The target is a DUF5673 domain-containing protein from an unclassified *Mesoflavibacter*.

Target sequence: MSVVQFKNSKKKKANLIAAVLWIIYSITMFYYDSKNSLWYKYLGIPLVIFYLLAYFLDKGIIYQIDNNIIKTKGVFSKSFDLNELKRINRNQHGMRLISEKQNDFRIEKSFLTIEDYNALESILKTYEKATEK

Starting antibody, heavy-chain and light-chain variable domains, each numbered sequentially from its first residue: VH: DVQLQESGPSLVKPSQTLSLTCSVTGDSVTNYSWSWIRKFPGNRLEYMGYVSYEGDPEYNPSLKSRISITRDTSKNQYYLDLNSVTTEDTATYYCANYKYNYWGQGTLVTVSA VL: DIVLTQSPATLSVTPGNSVSLSCRASQSVYIVLHWYQQKSHESPRLLIKYINQLMSGIPSRFSGSGSGTDFTLSINSVETEDFGMYFCQQVYGDSNTFGGGTKLEIK

Backbone model:
């Protein structure tokens, strides 16, 4: 199995915290503001549902490498063919993967633990292309 | 087309510095990251470290205190310096690119008094 | 450092038979696991990269498999030119290590 996944568990925890905060908001607004309701006291209910769904459905995967292709997760995911990786540019925020035939792919250091970021970098360095000549 | 050739002394005395050169032909040394690997008697291979295409080295932590890998873009060469050698550093030394698809022929370096 | 243990240390085989060479890591590694062949008086040659990707010019009788800690190099119908040493290598974080090797020899 050649699939490698990197997770950001802080995102999943953040969704749960947000759901709890919106529960508190909803309870406060319903308890405080009785029958002459503005629509805003109902605002919390969809947000509670949204953040609870996000918590239970989110596997936390941020980057995945499968069959020499690195991807971000989601419907608008970006992908990058590592066999065409020419150079890796580094800065304090992470890595930018550069190819002659593809859009740059960015890896955000803040989404990963230091251990996972270093592991991902060590993998990506092995793909850097030699000159074809 | 890319060809690598190790050169340097075949005999080094203990406590001295082992210095090897890898000459690169067929392409520029700046187009690759370059590594040193050694093979001990008894067929054990050890990755020693590399120098990146930008000129920045990284080393095997077990050797970090006494290893230096550098390059000279004008001569199209990169180098290994291993300080304070002992008889345990006797090995065949190989240069290779970091993708390991180009290797030199290897050079035996013996460390003895 | 991650230790790669290759077994068996020596494998004797009659040409035409199939063999499997084992590489076991002391902890899980990702996808950077490579296999090399080294014949007498030659430099190592990369056979398989990233567990199962056969290098250009290597015969299709070679294949790789495995995940986590257990990896296998398989040779279907060994030929006389296949005898020699085989090494695995892994890269994970700051660890870049080779296995102790398996000698493939004629029975």
């Amino acid at each position: 199995m050649s699939v490698v996944q990197f997770k950001n568990s802080k995102k999943k925890k953040a969704n749960l915290i947000a759901a709890v905060l919106w529960i508190i908001y909803s309870i406060t607004m319903f308890y405080y503001d009785s029958k002459n309701s503005l629509w805003y006291k109902y605002l919390g209910i969809p947000l509670v549902i949204f953040y609870l769904l996000a918590y239970f459905l989110d596997k936390g995967i941020i980057y995945q490498i499968d069959n020499n292709i690195i991807k971000t997760k989601g419907v608008f995911s970006k992908s990058f063919d590592l066999n065409e990786l020419k150079r890796i540019n580094r800065n304090q925020h992470g890595m930018r993967l550069i190819s002659e035939k593809q859009n740059d792919f960015r890896i955000e250091k803040s989404f990963l633990t230091i251990e996972d970021y270093n592991a991902l970098e060590s993998i990506l360095k092995t793909y850097e292309k030699a000159t074809e000549k | 087309d890319v060809q690598l050739q190790e050169s340097g002394p075949s005999l080094v005395k203990p406590s001295q510095t082992l210095s090897l050169t890898c000459s690169v032909t067929g392409d520029s040394v700046t187009n690759y990251s370059w590594s040193w690997i050694r093979k001990f008697p008894g067929n054990r291979l050890e990755y020693m470290g590399y120098v990146s295409y930008e000129g920045d080295p990284e080393y095997n932590p077990s050797l970090k205190s006494r290893i230096s890998i550098t390059r000279d873009t004008s001569k199209n060469q990169y180098y290994l310096d291993l300080n304070s050698v002992t008889t345990e550093d006797t090995a065949t030394y190989y240069c290779a690119n970091y993708k390991y698809n180009y290797w030199g022929q290897g050079t035996l370096v013996t460390v003895s008094a | 450092d991650i230790v790669l243990t290759q077994s068996p240390a020596t494998l004797s085989v009659t040409p035409g038979n199939s063999v499997s060479l084992s590489c076991r890591a002391s902890q899980s590694v990702y996808i950077v696991l490579h296999w090399y062949q080294q014949k007498s008086h030659e430099s190592p040659r990369l056979l398989i990269k990233y567990i199962n990707q056969l290098m250009s010019g290597i015969p299709s009788r070679f294949s790789g498999s495995g995940s986590g800690t257990d990896f296998t190099l398989s040779i279907n119908s060994v030929e006389t030119e296949d005898f020699g040493m085989y090494f695995c290598q892994q890269v994970y974080g700051d660890s870049n290590t080779f296995g102790g090797g398996t000698k493939l020899e004629i029975k």

Nothing here has been tested at the bench: the structures and the effects on binding are all model predictions.

With heavy-chain S33V, the binder likely ranks below the starting design, which is the first incumbent. Residue 33 sits in CDR-H1. Neither the original Ser33 nor the new Val33 makes a steady contact with the target, so the contacts don't explain the drop. The incumbent keeps Ser33.

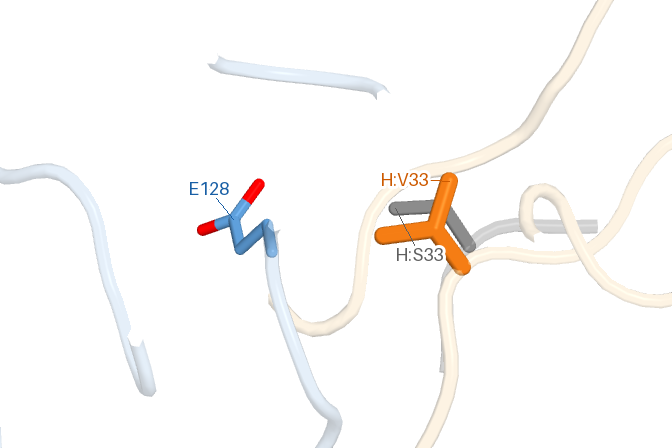
Close-up of heavy-chain S33V, with the old side chain in gray, the new one in orange and target residue Glu128 in blue. Throughout, dashed lines are the polar contacts of just the one model drawn; a bond that most other predictions lack is treated as absent in the text.

Heavy-chain S33N and light-chain I31F together, compared with the incumbent, are predicted to enhance affinity for the target. In CDR-H1, Asn33 gains a hydrogen bond to the target's Glu128, where Ser33 has no steady contact. In CDR-L1, Ile31 lies against the target's Ser2, Val4, Ile123 and Tyr127; Phe31 keeps the last three and swaps Ser2 for Ile65. A larger, aromatic side chain probably suits this greasy patch, though the two mutations are not separated. The gain comes despite two losses: heavy-chain Lys99 no longer hydrogen-bonds to the backbone of Tyr127, and light-chain Tyr92 leaves Ala119. This mutant becomes the incumbent.

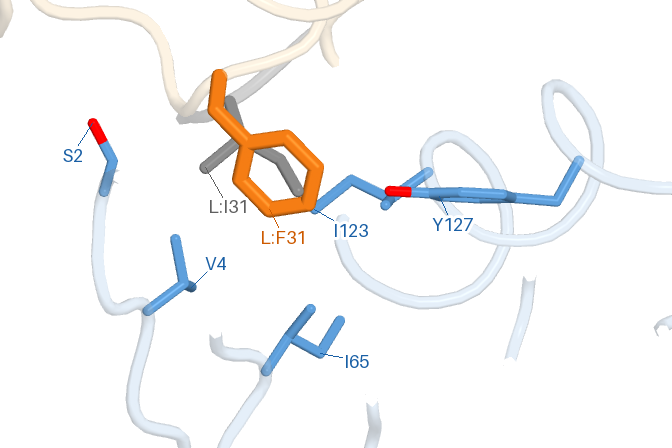
Close-up of light-chain I31F with target residues Ser2, Val4, Ile65, Ile123 and Tyr127.

Carrying light-chain I51F and G93L, the binder is probably a much weaker binder than the incumbent. Ile51, in CDR-L2, has only a marginal contact with the target's Ser2. Gly93, in CDR-L3, gives a backbone hydrogen bond to Ser122 on the target's helix. The model can't place the double mutant reliably, so its new contacts are unknown. Leucine's added bulk may disturb the close approach at Gly93, but I51F could share the blame. The incumbent stays.

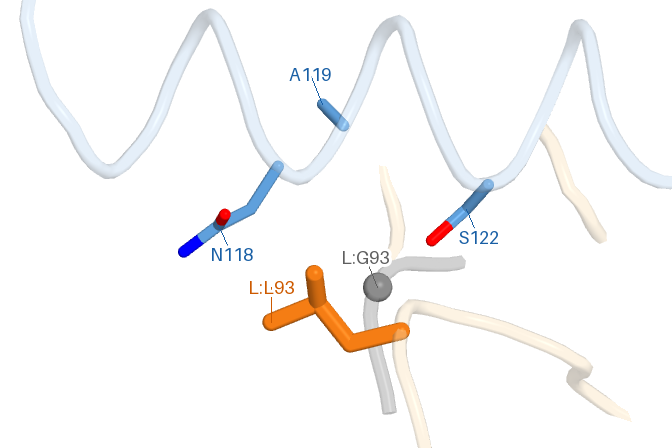
Close-up of light-chain G93L with target residues Asn118, Ala119 and Ser122.

The predicted affinity of the heavy-chain Y98E, light-chain Q53I mutant, set against the incumbent, comes out far behind. In the incumbent, Tyr98 of CDR-H3 rests against the target's Lys125 and Thr126, while Gln53 of CDR-L2 touches Met1 and hydrogen-bonds to Asn68. The mutant has no dependable pose. An isoleucine side chain cannot replace glutamine's hydrogen bond, which may be part of the cost; the share due to Y98E is unresolved. Both original residues are retained.

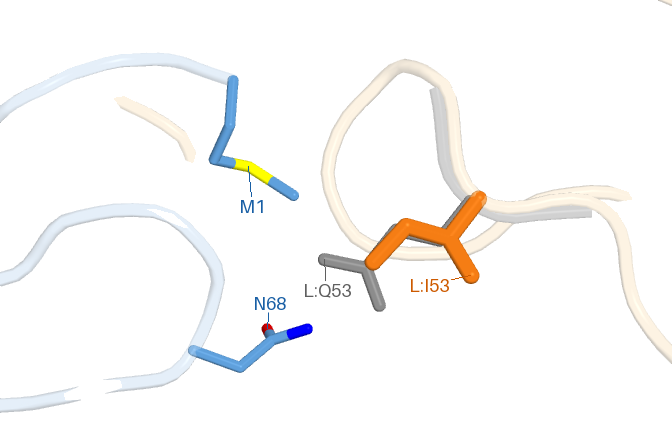
Close-up of light-chain Q53I, laid onto the earlier design's pose, with target residues Met1 and Asn68.

All told, the light-chain V32I mutant is predicted to bind the target more weakly. Val32, in CDR-L1, sits against Ile123 and Thr126 of the target helix, and Ile32 touches the same two residues. The listed contacts therefore don't account for the loss, though the slightly larger side chain may fit less comfortably. Val32 stays in the incumbent.

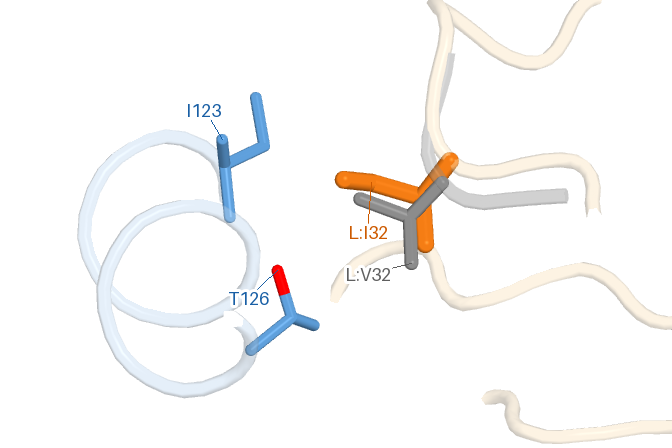
Close-up of light-chain V32I with target residues Ile123 and Thr126.

With heavy-chain E58Y, the binder likely ranks below the incumbent. Glu58, in CDR-H2, forms a salt bridge with the target's Lys125. Tyr58 keeps only a glancing contact with that lysine. The likely reason is the loss of a negative charge opposite a positive one, and here a single mutation isolates the effect. Glu58 is kept.

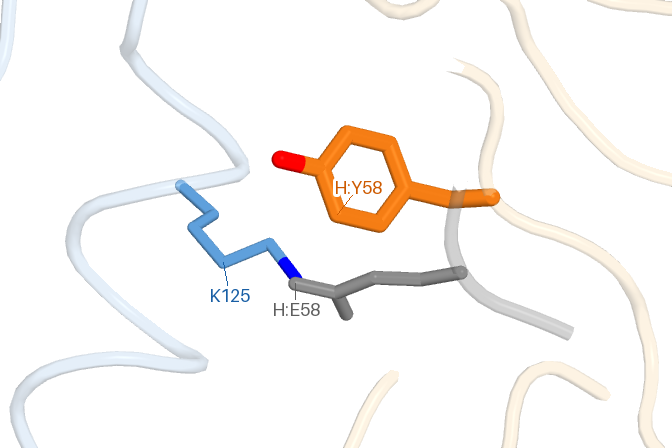
Close-up of heavy-chain E58Y with target residue Lys125.

Heavy-chain Y50E and light-chain Y92N, compared with the incumbent, are predicted to reduce affinity for the target severely. Both original tyrosines have slight contacts at this stage: Tyr50 of CDR-H2 with Lys125, and Tyr92 of CDR-L3 with Ser122. The mutant's pose is too uncertain to read. Such modest contacts don't explain so large a loss, particularly as a glutamate near a lysine might look favorable on charge alone. The incumbent is unchanged.

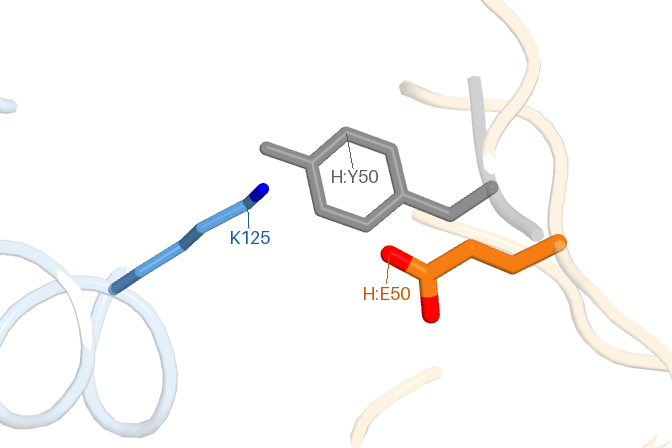
Close-up of heavy-chain Y50E with target residue Lys125.

Carrying heavy-chain Y53H and light-chain Y30F, the binder is probably no different a binder from the incumbent. Tyr53, in CDR-H2, lies against the target's Arg87, Glu128 and Ala130 and hydrogen-bonds to Glu128. His53 gives up Glu128 but hydrogen-bonds to Arg87 and still touches Ala130. In CDR-L1, Phe30 keeps Tyr30's contacts with Val4, Phe6 and Ile123 and loses Ala119. An aromatic ring at light-chain position 30 probably does most of the work without its hydroxyl. With no predicted gain, neither mutation is carried forward.

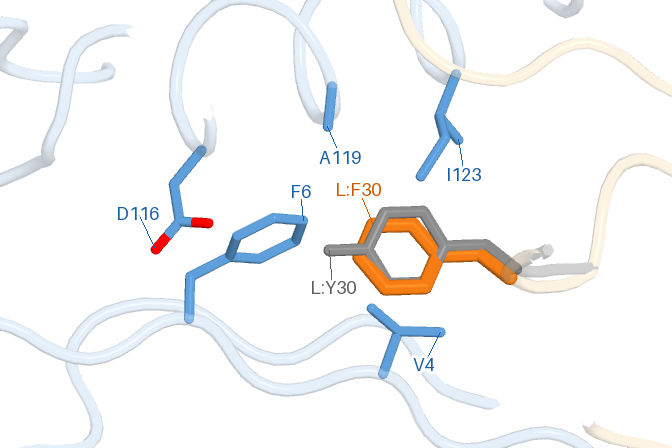
Close-up of light-chain Y30F with target residues Val4, Phe6, Asp116, Ala119 and Ile123.

The predicted affinity of the light-chain Y92F mutant, set against the incumbent, comes out ahead. Tyr92 has only a slight contact with the target's Ser122, whereas Phe92 nestles against Ala119, Ser122 and Ile123. Losing the polar hydroxyl probably suits this largely nonpolar spot. The binder also shifts on the target. Heavy-chain Asn31 gains a backbone-to-backbone hydrogen bond with Lys133, Asn33 trades Glu128 for the backbone of Lys129, and Tyr50 now rests on Lys129. In exchange, heavy-chain Tyr53 loses Arg87 and its hydrogen bond to Glu128. Y92F joins the incumbent.

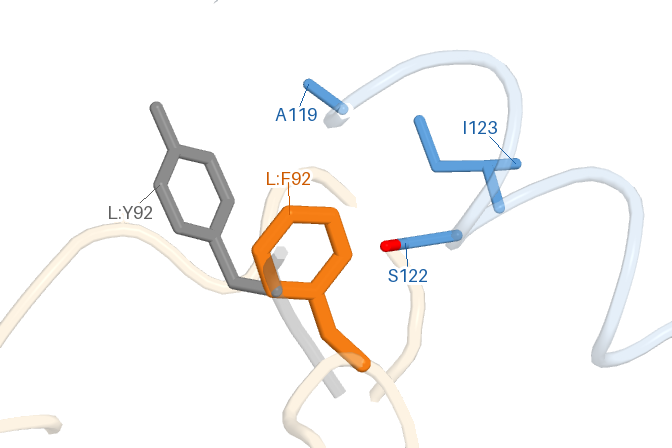
Close-up of light-chain Y92F with target residues Ala119, Ser122 and Ile123.

All told, the heavy-chain Y50E, light-chain F31T mutant is predicted to bind the target far more weakly. Tyr50 contacts Lys129, but Glu50 has no steady contact. Phe31 covers Ser2, Val4, Ile65, Ile123 and Tyr127, while Thr31 reaches only Val4. The smaller, more polar threonine probably leaves much of the greasy patch uncovered, although Y50E may contribute too. The pose moves again, and heavy-chain Asn31 and Asn33 lose their hydrogen bonds to Lys133 and Lys129. New contacts from heavy-chain Tyr53 to Ala130 and from the backbone of light-chain Gly93 to Lys125 don't compensate. The incumbent holds.

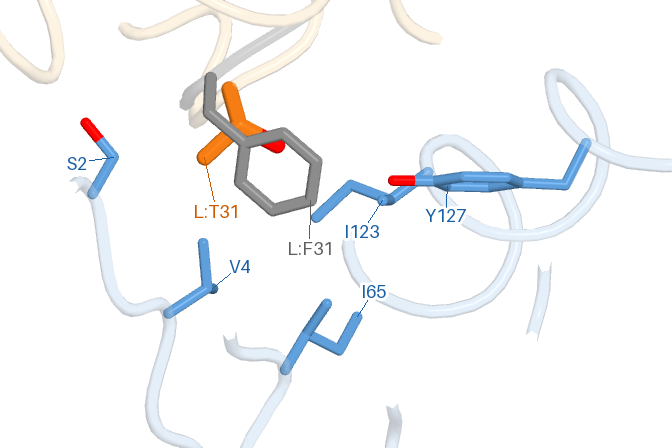
Close-up of light-chain F31T with target residues Ser2, Val4, Ile65, Ile123 and Tyr127.

With heavy-chain Y98K and light-chain F31Y, the binder likely ranks far below the incumbent. Tyr98 leans on the target's Lys129; Lys98 has no steady contact. Tyr31 keeps most of Phe31's contacts, losing Ser2 and adding a hydrogen bond to Tyr127. The pose shifts, and heavy-chain Asn33, Tyr50 and Glu58 all let go of Lys129, Glu58 losing a salt bridge. Placing a lysine near another lysine is a plausible cause, but F31Y is not cleared. Neither mutation is kept.

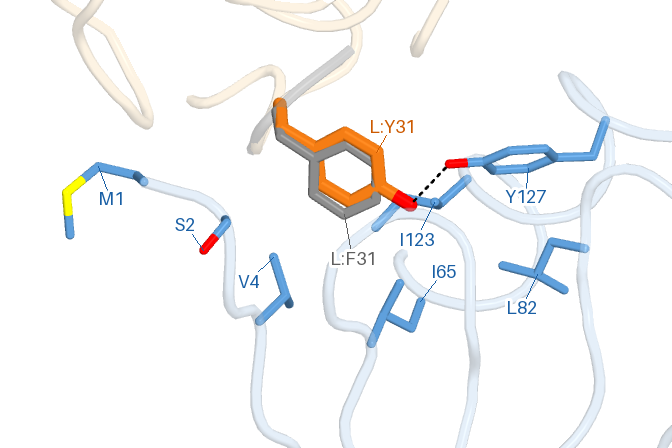
Close-up of light-chain F31Y with target residues Met1, Ser2, Val4, Ile65, Leu82, Ile123 and Tyr127.

Heavy-chain Y32N and Y53Q, compared with the incumbent, are predicted to preserve affinity for the target. Tyr32, in CDR-H1, rests on Glu132, while Asn32 only grazes Thr131 and Glu132. Tyr53 has no steady contact in this pose, whereas Gln53 hydrogen-bonds to the backbone of Thr131 and touches Lys133. Heavy-chain Asn31 also gains contact with Lys133, but Asn97 loses a hydrogen bond to Glu132. Gains and losses may roughly cancel. The incumbent retains both tyrosines.

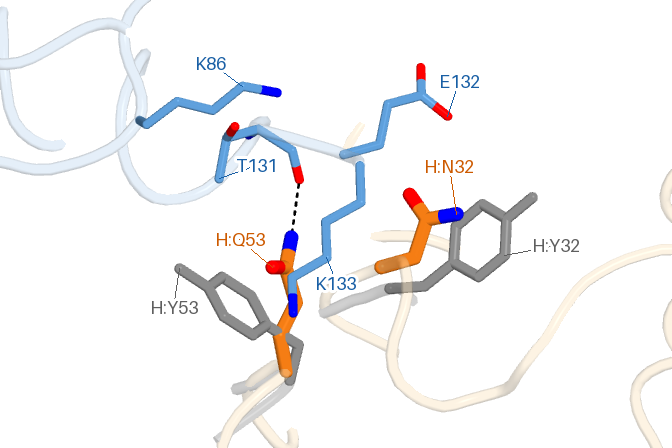
Close-up of heavy-chain Y53Q and Y32N with target residues Lys86, Thr131, Glu132 and Lys133.

Carrying light-chain Y30R and F92H, the binder is probably a much weaker binder than the incumbent. Tyr30 lies against Val4, Ala119 and Ile123, and Phe92 against Ala119, Ser122 and Ile123, so the two residues share a mostly nonpolar surface. The mutant has no trustworthy pose. Putting a charged arginine and a more polar histidine here probably suits that surface poorly, but the pair can't be divided. Tyr30 and Phe92 remain.

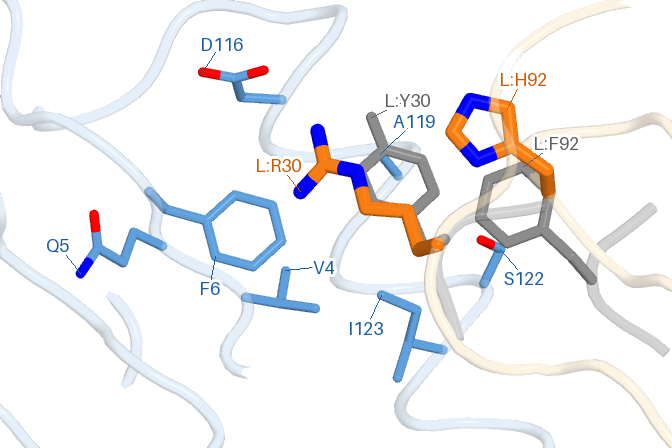
Close-up of light-chain Y30R and F92H with target residues Val4, Gln5, Phe6, Asp116, Ala119, Ser122 and Ile123.

The predicted affinity of the heavy-chain Y32R, light-chain V91T mutant, set against the incumbent, comes out ahead. Arg32 keeps Tyr32's contact with Glu132 and adds a salt bridge. In CDR-L3, Val91 merely rests against Thr126, while Thr91 hydrogen-bonds to it through both backbone and side chain. Opposite charges at Glu132 and a polar partner for Thr126 are the likely benefits, in unknown proportion. They outweigh the loss of heavy-chain Asn97's hydrogen bond to Glu132. Both mutations are carried forward.

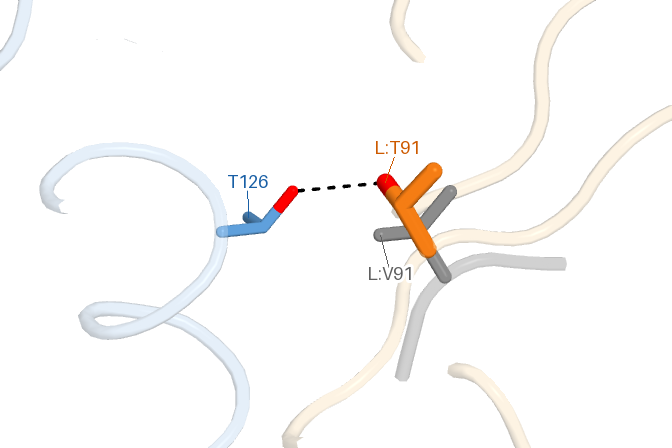
Close-up of light-chain V91T with target residue Thr126.

This last mutant is the overall best, and is predicted to bind far more strongly than the starting design. It carries heavy-chain Y32R and S33N with light-chain I31F, V91T and Y92F.

Final antibody, heavy-chain and light-chain variable domains: VH: DVQLQESGPSLVKPSQTLSLTCSVTGDSVTNRNWSWIRKFPGNRLEYMGYVSYEGDPEYNPSLKSRISITRDTSKNQYYLDLNSVTTEDTATYYCANYKYNYWGQGTLVTVSA VL: DIVLTQSPATLSVTPGNSVSLSCRASQSVYFVLHWYQQKSHESPRLLIKYINQLMSGIPSRFSGSGSGTDFTLSINSVETEDFGMYFCQQTFGDSNTFGGGTKLEIK

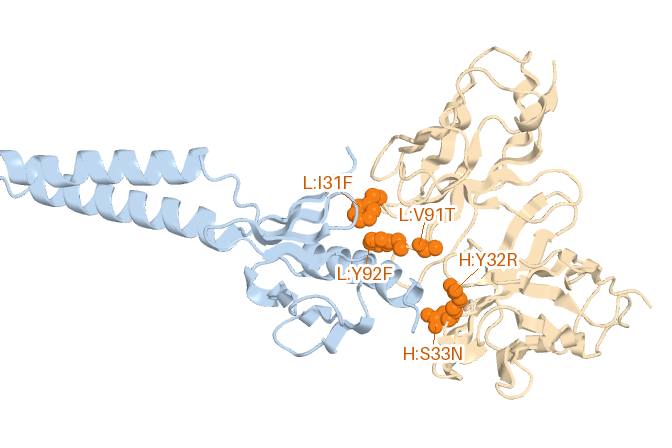
The whole final complex, with the target in pale blue, the binder in pale orange and the side chains that differ from the start as orange spheres.

The predictions favor a binder that treats this target as a greasy patch bordered by charge. The light chain covers the patch, formed by Val4, Ile65, Ala119, Ile123 and Tyr127. Position 92 favors phenylalanine, the clearest lesson because Y92F is tested alone; asparagine and histidine there appear only in failing pairs. Position 31 also seems to want phenylalanine, with threonine and tyrosine both in much weaker pairs. Position 30 appears to need an aromatic residue, and arginine is a risk. Valine at 32 is better left alone. Nearby, threonine at 91 suits Thr126, glutamine at 53 suits Asn68, and glycine at 93 looks worth keeping, though each of these rests on paired mutations.

The heavy chain meets the charged end of the helix and the loop beyond it. Glutamate at 58 is well supported, pairing with Lys125 at first and Lys129 in the final pose. Arginine at 32 probably helps by facing Glu132, and asparagine at 33 by hydrogen bonding, while valine at 33 is unfavorable. Tyrosines at 50 and 98 are best kept: glutamate at 50 and either charge at 98 accompany large predicted losses, always beside another mutation. Position 53 looks more forgiving, since histidine and glutamine each appear in a pair that holds even. Above all, the predictions advise against polar or charged side chains on the greasy patch, and against lysine facing the target's own lysines.